The surface covered by this binder consists of two helical stretches of a glutaredoxin from Actinomycetota and a short adjoining loop, where hydrophobic side chains lie among charged ones. The binder is a nanobody, with three binding loops (CDR1 to CDR3) on a supporting framework.

Target sequence: MRDGSVMEIVLLSQDHCKWCDDAKAILERITPAYPASFVVVDLDSAAGRELAARGGVLFPPGLFIDGDLFSYGRLSQRKLARELDQQLSNRDQR

Starting binder: QVQLVESGGGLVQPGRSLRLSCAASGYIASSYTRAWYRQAPGKQRELVASITRNGRANYADSVKGRFTISRDNGKNTVYLQMNSLKPEDTAVYYCNVLAYDYWGQGTQVTVSS

The two are predicted to dock like this:
């Protein structure tokens, strides 16, 4: 059973996608520094297409944190790290 | 405008200890996570340790039980205590604030007989 304190990140990704490769590198580098994990979902799969449609992802990569759309398109490490720091602050208030 | 300065590296024999420091020359919000990364020749930069605003630390599996990260917010400084050093720990160590994507210049740690 996954600990409810671990933030779950989903990366919607496609083959032959420079921004997707960049996003994977960012996630590999920074998620170990947080109570966070990520999985990659193929945007061209049935599950990926459904998530993209439901989340409003217009072009890859798409990034979701705990089920909510965070961003799509070119991923910013600075914006992601600030969001993860914010999420930790919110959890401390509970 | 903020500069990070690593110090405390050096050449030591296996089994010895070193303490690295990362001082900031300007303001860094205490809410941001601080981290140490390292890069050995020919390898990718990897996380060594991180510490959140509340003092929660995370460590790479390869250093658990040997390394300890701590922070002194009053001095705007983060430390990495490295015990039981192994040749595999040889690398340039960088401190970092991920929310700003700031990196220091790095400090060399060499563990060799």
């Amino acid at each position: 059973m996954r600990d409810g304190s671990v933030m779950e990140i989903v990366l919607l990704s496609q083959d032959h996608c420079k921004w997707c490769d960049d996003a994977k590198a960012i996630l590999e580098r920074i998620t170990p520094a947080y109570p966070a994990s990520f999985v990659v979902v193929d945007l061209d799969s049935a599950a990926g297409r459904e998530l993209a449609a439901r989340g409003g992802v217009l072009f890859p990569p798409g990034l979701f944190i705990d089920g909510d759309l965070f961003s799509y398109g070119r991923l910013s490490q600075r914006k992601l790290a600030r969001e993860l720091d914010q999420q930790l602050s919110n959890r401390d208030q509970r | 405008q903020v500069q990070l300065v690593e110090s405390g590296g050096g050449l030591v024999q296996p089994g010895r200890s070193l303490r690295l420091s990362c001082a900031a020359s300007g303001y860094i919000a205490s809410s941001y996570t601080r981290a140490w990364y390292r890069q050995a020749p020919g390898k990718q930069r990897e996380l060594v340790a991180s510490i959140t605003r509340n003092g929660r630390a995370n460590y790479a599996d390869s250093v658990k039980g040997r390394f300890t990260i701590s922070r002194d917010n009053g001095k705007n400084t983060v430390y990495l205590q490295m015990n039981s050093l192994k040749p595999e720990d040889t690398a340039v160590y960088y401190c970092n604030v991920l929310a700003y994507d700031y990196w220091g210049q790095g400090t060399q740690v060499t563990v060799s007989s």

Every structure and outcome here is a computational prediction, and none comes from an assay. Numbering is sequential along each chain and follows no antibody scheme.

At the start, the binder's CDR1 meets target Tyr34, Arg82 and Asp85, its CDR2 reaches target Ala33, Leu88 and Asp92, and its CDR3 touches target Ile30, Tyr34, Gln77 and Arg82. All substitutions are in the binder, and each mutant is compared with the parent sequence, meaning the best design so far.

## Mutant 1

What happens with leucine in place of Thr52 in CDR2, plus glutamine in place of Leu98 and tryptophan in place of Ala99 in CDR3?

Prediction: The combination is computed to be highly unfavorable. In the parent, these positions touch target Leu88, Ile30, Tyr34 and Arg82, but the mutant cannot be placed reliably. Polarity at 98 or bulk at 99 may interfere, although no substitution is isolated.

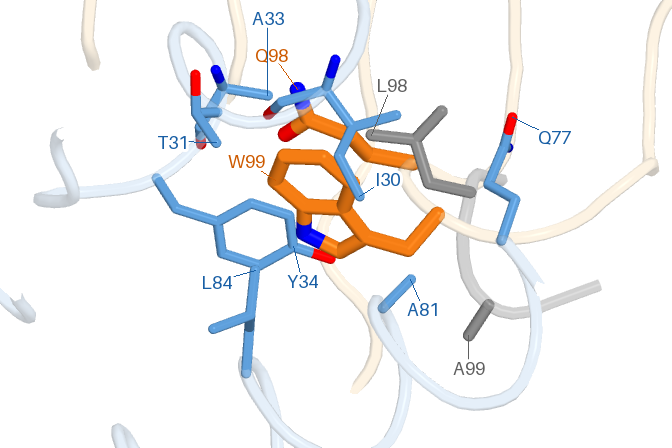
Binder Trp99 and Gln98 are overlaid on the parent's pose near target Ile30, Tyr34 and Ala81, with old side chains gray, new ones orange and target residues blue. Dashes in these pictures mark polar contacts in a single prediction; the text goes by what most predictions agree on, which may be fewer bonds.

## Mutant 2

What about histidine in place of Tyr32 in CDR1, with leucine in place of Thr52 and asparagine in place of Arg53 in CDR2?

Prediction: This is a better predicted binder, and it becomes the parent sequence. Binder Tyr32 lies against target Arg82 and Asp85, whereas histidine hydrogen-bonds to that aspartate. Leucine extends the threonine's contact with target Leu88 to Tyr34 and Pro35, plausibly suiting this hydrophobic patch. Asparagine turns a glancing contact with target Ser89 into a hydrogen bond. The credit cannot be divided among the three.

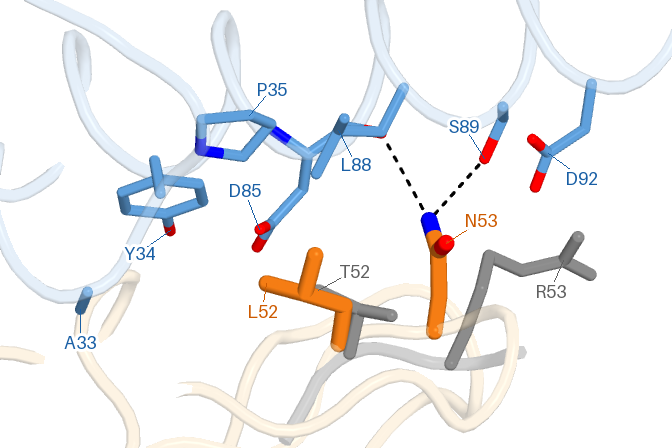
Leucine in place of Thr52 and asparagine in place of Arg53 appear with target Tyr34, Pro35, Leu88 and Ser89.

## Mutant 3

How does phenylalanine fare in place of Leu98?

Prediction: Predicted affinity falls sharply. Leucine rests against target Tyr34, and the ring adds target Ile30 and Ala33. Nearby, binder Tyr100 gains contact with target Arg82, while binder Asp101 loses its packing against target Gln77. The larger side chain may shift CDR3, so extra contacts need not mean a better fit.

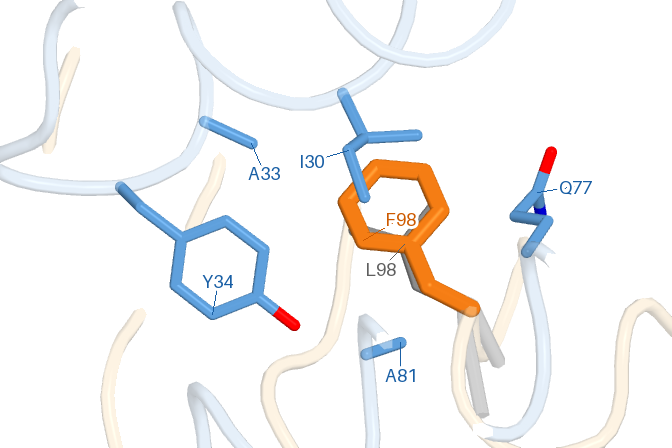
Phenylalanine in place of Leu98 is shown with target Ile30, Ala33 and Tyr34.

## Mutant 4

What follows from phenylalanine in place of Asn53 and glycine in place of Ala99?

Prediction: The pair is predicted to be very damaging. The parent's asparagine hydrogen-bonds to target Ser89, and its alanine holds target Arg82 through packing and a backbone hydrogen bond. No dependable pose emerges for the mutant, so a lost polar contact and a floppier CDR3 are only possible causes.

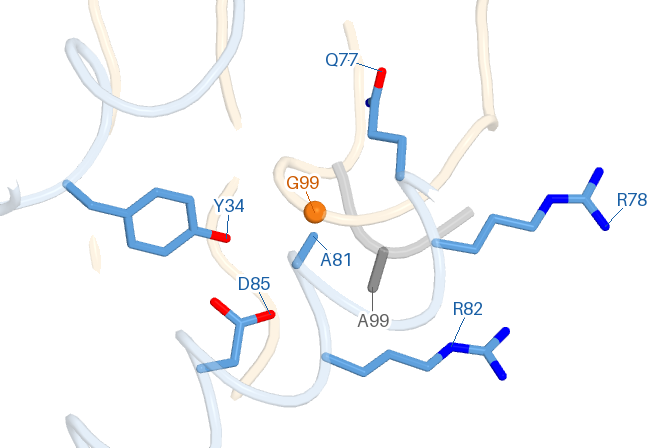
Glycine in place of Ala99 is overlaid on the parent's pose near target Ala81 and Arg82.

## Mutant 5

What does tryptophan do in place of Tyr102 in CDR3?

Prediction: It is predicted to be tolerated, with no real gain, and the parent stays. Neither ring makes lasting contact with the target, which probably explains the indifference, even though binder Asp101 loses its packing against target Gln77.

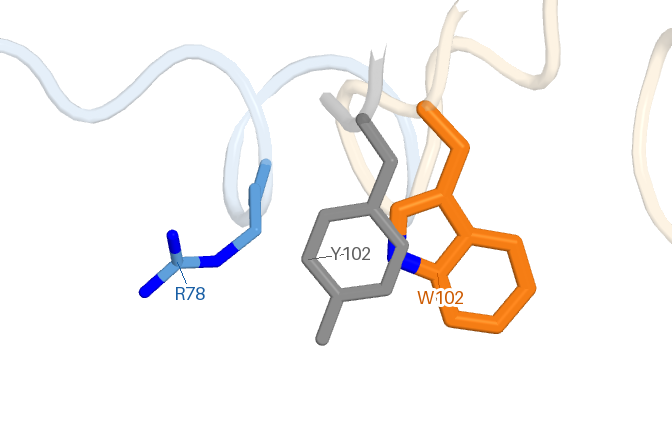
Tryptophan in place of Tyr102 is shown with target Arg78.

## Mutant 6

How does the design respond to methionine in place of Leu52, threonine in place of Leu98 and glutamine in place of Asp101?

Prediction: The result is a poorer predicted binder. Methionine and glutamine preserve their predecessors' contacts. Threonine still touches target Tyr34, adding a hydrogen bond to it and a backbone bond to target Gln77. Elsewhere, CDR2 contacts rearrange and binder Ala99 stops nestling against target Arg82. The new bonds may not repay the loss of leucine's hydrophobic bulk at 98, but the cause is not isolated.

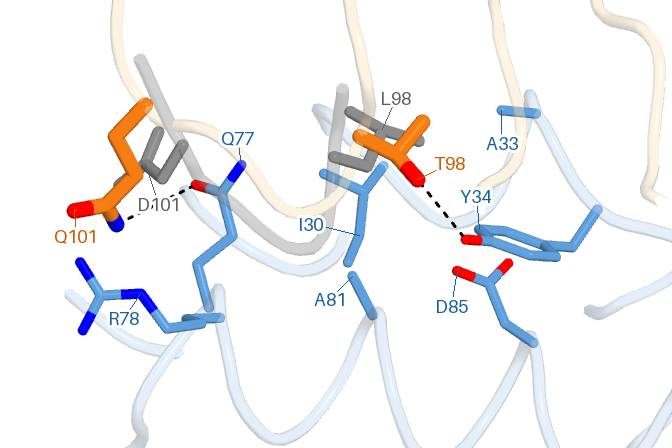
Threonine in place of Leu98 and glutamine in place of Asp101 appear with target Tyr34 and Gln77.

## Mutant 7

What is the effect of threonine in place of Arg56 in CDR2?

Prediction: Predicted affinity is about the same, and arginine is retained. It only grazes target Pro35 and Leu88, while threonine has no consistent partner, so there seems to be little to lose.

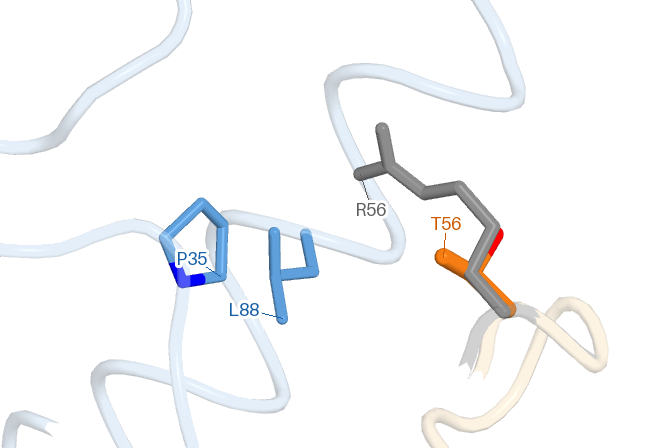
Threonine in place of Arg56 is shown with target Pro35 and Leu88.

## Mutant 8

What happens with lysine in place of Asn54 in CDR2?

Prediction: The substitution is computed to be favorable and joins the parent sequence. Asparagine hydrogen-bonds to target Asp92, whereas lysine lies against it and binder Asn53 takes up a hydrogen bond to it. A positive charge near this acidic residue plausibly helps, despite the loss of packing between binder Asp101 and target Gln77.

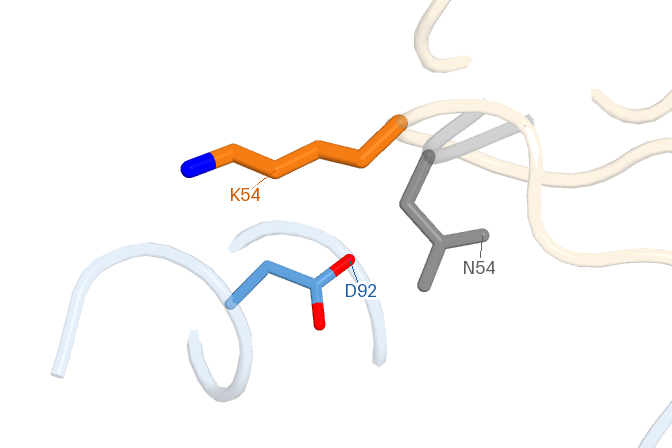
Lysine in place of Asn54 is shown with target Asp92.

## Mutant 9

What about lysine in place of Ser31 in CDR1 and isoleucine in place of Asn58 in CDR2?

Prediction: Predicted affinity rises, and both substitutions are carried forward. Serine merely brushes target Asp85 and Ser89, while the longer lysine leans on that Ser89 and hydrogen-bonds to target Gln86. Isoleucine trades a hydrogen bond to the backbone of target Ala33 for hydrophobic contact with target Tyr34 and Pro35. Either substitution, or both, could supply the gain.

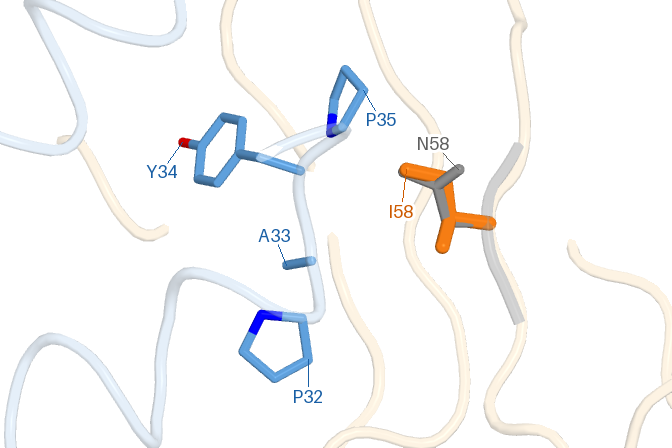
Isoleucine in place of Asn58 is shown with target Ala33, Tyr34 and Pro35.

## Mutant 10

How do asparagine in place of Lys54 and tyrosine in place of Ile58 fare together?

Prediction: They make a much poorer predicted binder. Asparagine still engages target Asp92 but lacks lysine's charge, and binder Asn53 loses its bond there. Tyrosine keeps target Pro35 but misses Tyr34, and binder Arg56 leaves that proline. Undoing the substitution from mutant 8 probably contributes, while tyrosine's share is unknown.

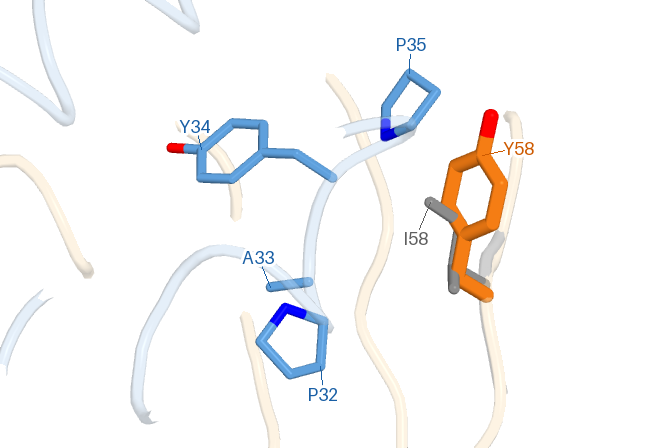
Tyrosine in place of Ile58 is shown with target Tyr34 and Pro35.

## Mutant 11

What does valine do in place of Leu98?

Prediction: It is computed to be strongly unfavorable. Like leucine in this parent, valine touches target Ile30 and Tyr34, and it adds a backbone hydrogen bond to target Gln77. However, binder Asn53 loses its bond to target Asp92, and binder Asp101 leaves target Arg78. The binder may have to shift for the shorter side chain to reach.

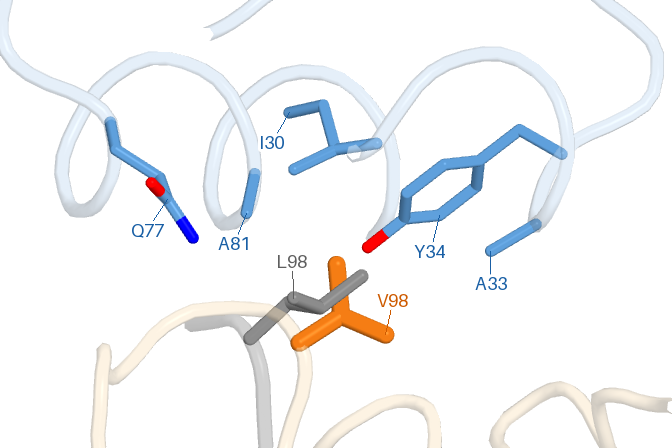
Valine in place of Leu98 is shown with target Ile30, Tyr34 and Gln77.

## Mutant 12

What comes of isoleucine in place of Leu52, asparagine in place of Arg56 and phenylalanine in place of Leu98?

Prediction: Predicted affinity falls steeply. Isoleucine keeps target Leu88 but loses Tyr34 and Pro35, and asparagine also gives up that proline. Phenylalanine leaves target Tyr34 to lie against Arg29, Ile30 and Gln77. This retreat from the target's loop may explain the result, though phenylalanine alone is already costly in mutant 3.

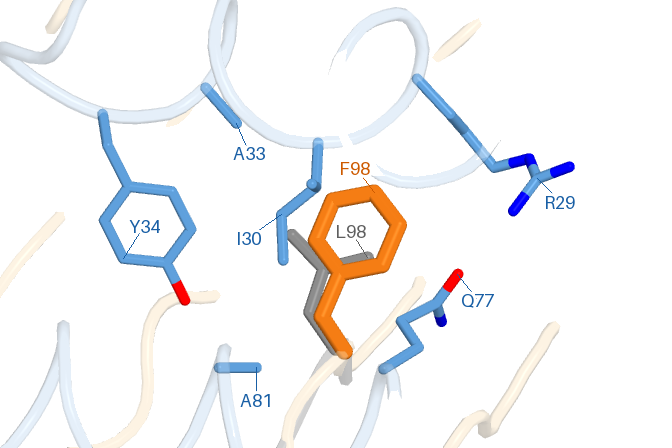
Phenylalanine in place of Leu98 is shown with target Arg29, Ile30, Tyr34 and Gln77.

## Mutant 13

How does arginine fare in place of His32?

Prediction: It is computed to be roughly neutral, so histidine stays. The hydrogen bond to target Asp85 becomes a salt bridge, but arginine also comes close to the positive target Arg82. Attraction and repulsion may cancel.

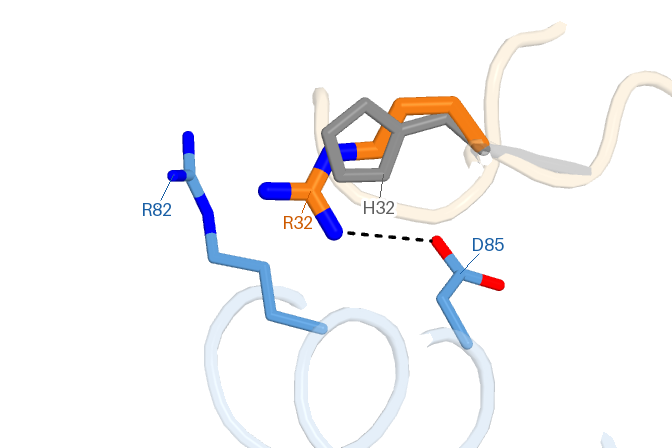
Arginine in place of His32 is shown with target Arg82 and Asp85.

## Mutant 14

What is the effect of asparagine in place of Ala99?

Prediction: The substitution is predicted to be severely damaging. Alanine sits against target Ala81 and Arg82, bonding to the latter through its own backbone. Asparagine retains only the packing with that arginine, and binder His32 loses its bond to target Asp85. There seems to be little room for a larger, polar side chain against this helix.

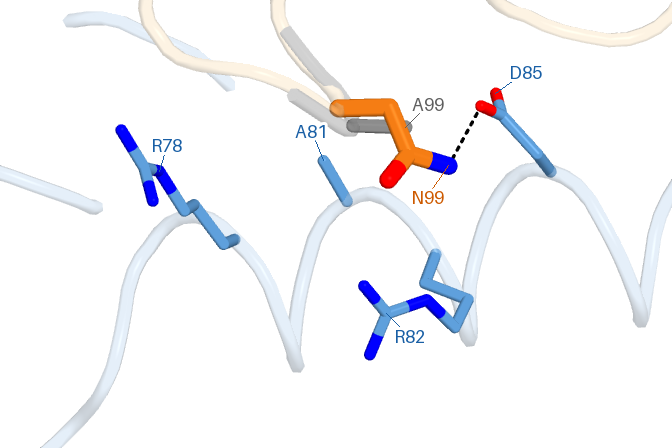
Asparagine in place of Ala99 is shown with target Ala81, Arg82 and Asp85.

## Mutant 15

What happens with tyrosine in place of Leu98?

Prediction: This mutant is a poorer predicted binder. The ring keeps target Ile30 but exchanges Tyr34 for Gln77. The binder also loses packing against target Arg29 and Arg82, and a hydrogen bond to target Gln77. As with phenylalanine, a rigid ring appears to unsettle its neighbors.

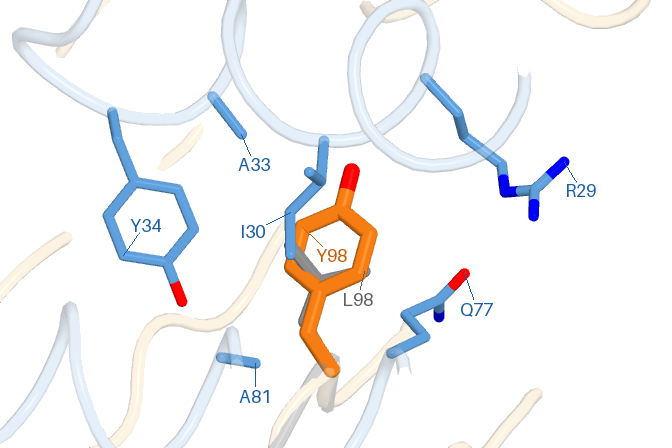
Tyrosine in place of Leu98 is shown with target Ile30, Tyr34 and Gln77.

## Mutant 16

What happens with methionine in place of Leu98?

Prediction: Predicted affinity holds about level, and the parent keeps leucine. Both side chains contact target Ile30 and Tyr34. Methionine is hydrophobic, flexible and close to leucine in size, so it probably fills the same space.

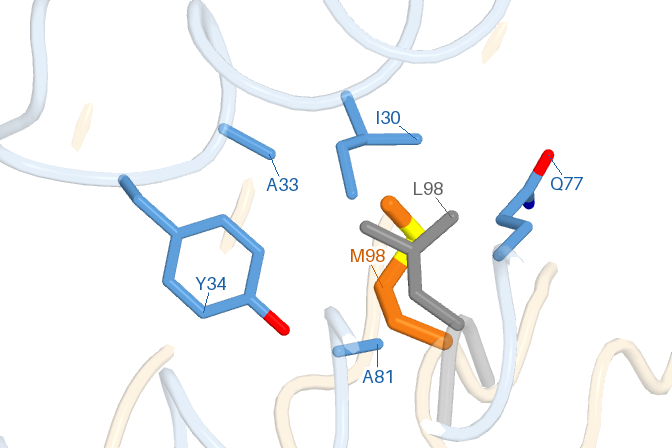
Methionine in place of Leu98 is shown with target Ile30 and Tyr34.

## Mutant 17

What follows from arginine in place of His32, arginine in place of Asn53 and aspartate in place of Ile58?

Prediction: The set is computed to be very unfavorable. In the parent, the first two positions hydrogen-bond to target Asp85 and Asp92, and the third covers target Tyr34 and Pro35. The mutant's placement is too uncertain to compare contacts, although a charged aspartate would be expected to suit that hydrophobic patch badly.

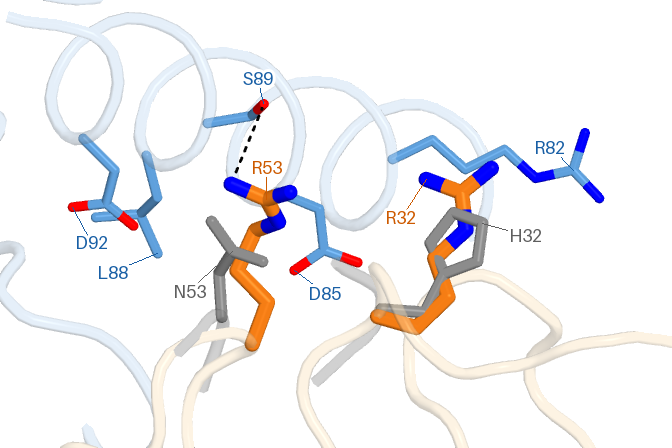
Arginines in place of Asn53 and His32 appear with target Arg82, Asp85 and Asp92.

## Mutant 18

What does arginine in place of Asn53 do alone?

Prediction: Predicted affinity falls. Asparagine's hydrogen bond to target Asp92 gives way to a salt bridge, with added contact at target Leu88 and Ser89. These contacts do not explain the decline. It is smaller than in mutant 17, which casts suspicion on the aspartate there, since arginine at 32 alone is tolerated.

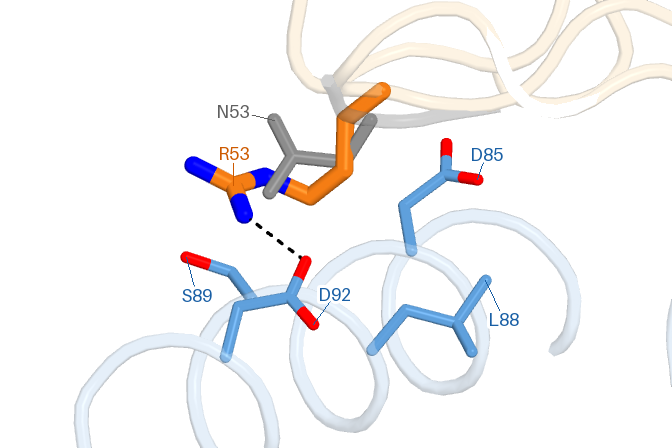
Arginine in place of Asn53 is shown with target Leu88, Ser89 and Asp92.

## Mutant 19

How does arginine fare in place of Thr33 in CDR1?

Prediction: It is predicted to be highly damaging. Threonine touches target Tyr34 and hydrogen-bonds to target Asp85 through both side chain and backbone. Arginine keeps the tyrosine contact but abandons the aspartate, bonding to the backbone of target Ala33. Binder Leu52, Asn53 and Arg56 also lose contacts, suggesting that the long side chain displaces CDR2.

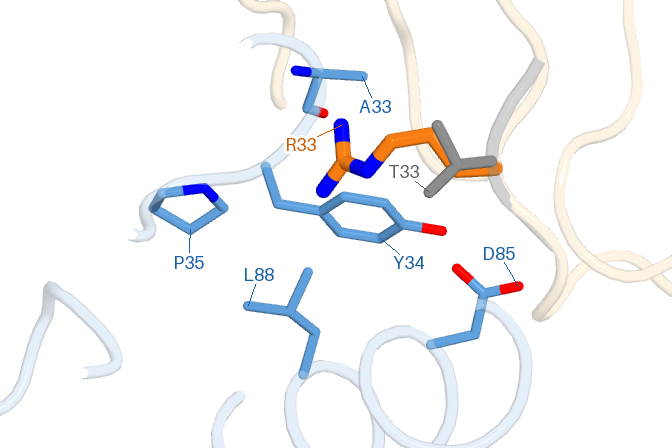
Arginine in place of Thr33 is shown with target Ala33, Tyr34 and Asp85.

## What the predictions favor

The best design is mutant 9, a far better predicted binder than the start, carrying the new residues Lys31, His32, Leu52, Asn53, Lys54 and Ile58.

Final binder: QVQLVESGGGLVQPGRSLRLSCAASGYIASKHTRAWYRQAPGKQRELVASILNKGRAIYADSVKGRFTISRDNGKNTVYLQMNSLKPEDTAVYYCNVLAYDYWGQGTQVTVSS

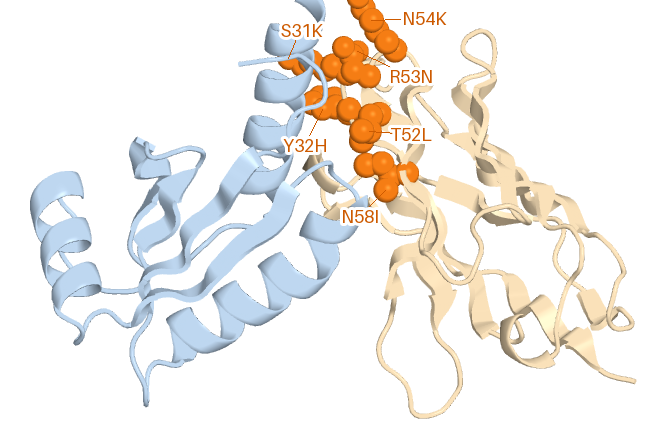
The final complex has the target in pale blue, the binder in pale orange and the side chains that differ from the start as orange spheres.

The predictions favor hydrophobic cover around target Tyr34, supplied by binder Leu52 and Ile58 toward target Pro35 and by binder Leu98 toward target Ile30. Position 98 suits leucine or methionine, and position 99 suits a small alanine against target Ala81 and Arg82. Binder Tyr37, Leu47 and Ser50 cover target Arg29, Pro32 and Ala33, but are never varied.

Along the target's other helix, the favored partners are polar: binder His32 and Thr33 for target Asp85, and a neutral Asn53 beside a positive Lys54 for target Asp92. Binder Lys31 reaches target Gln86, although its benefit is not separated from that of binder Ile58. Binder positions 56 and 102 each tolerate the one substitution tested there alone.

The predictions argue against aromatic rings or the shorter valine at binder position 98, asparagine at 99, and arginine at 33 or 53. On this surface, an added contact or salt bridge is not enough to raise predicted affinity, so each side chain is best judged together with what happens to its neighbors.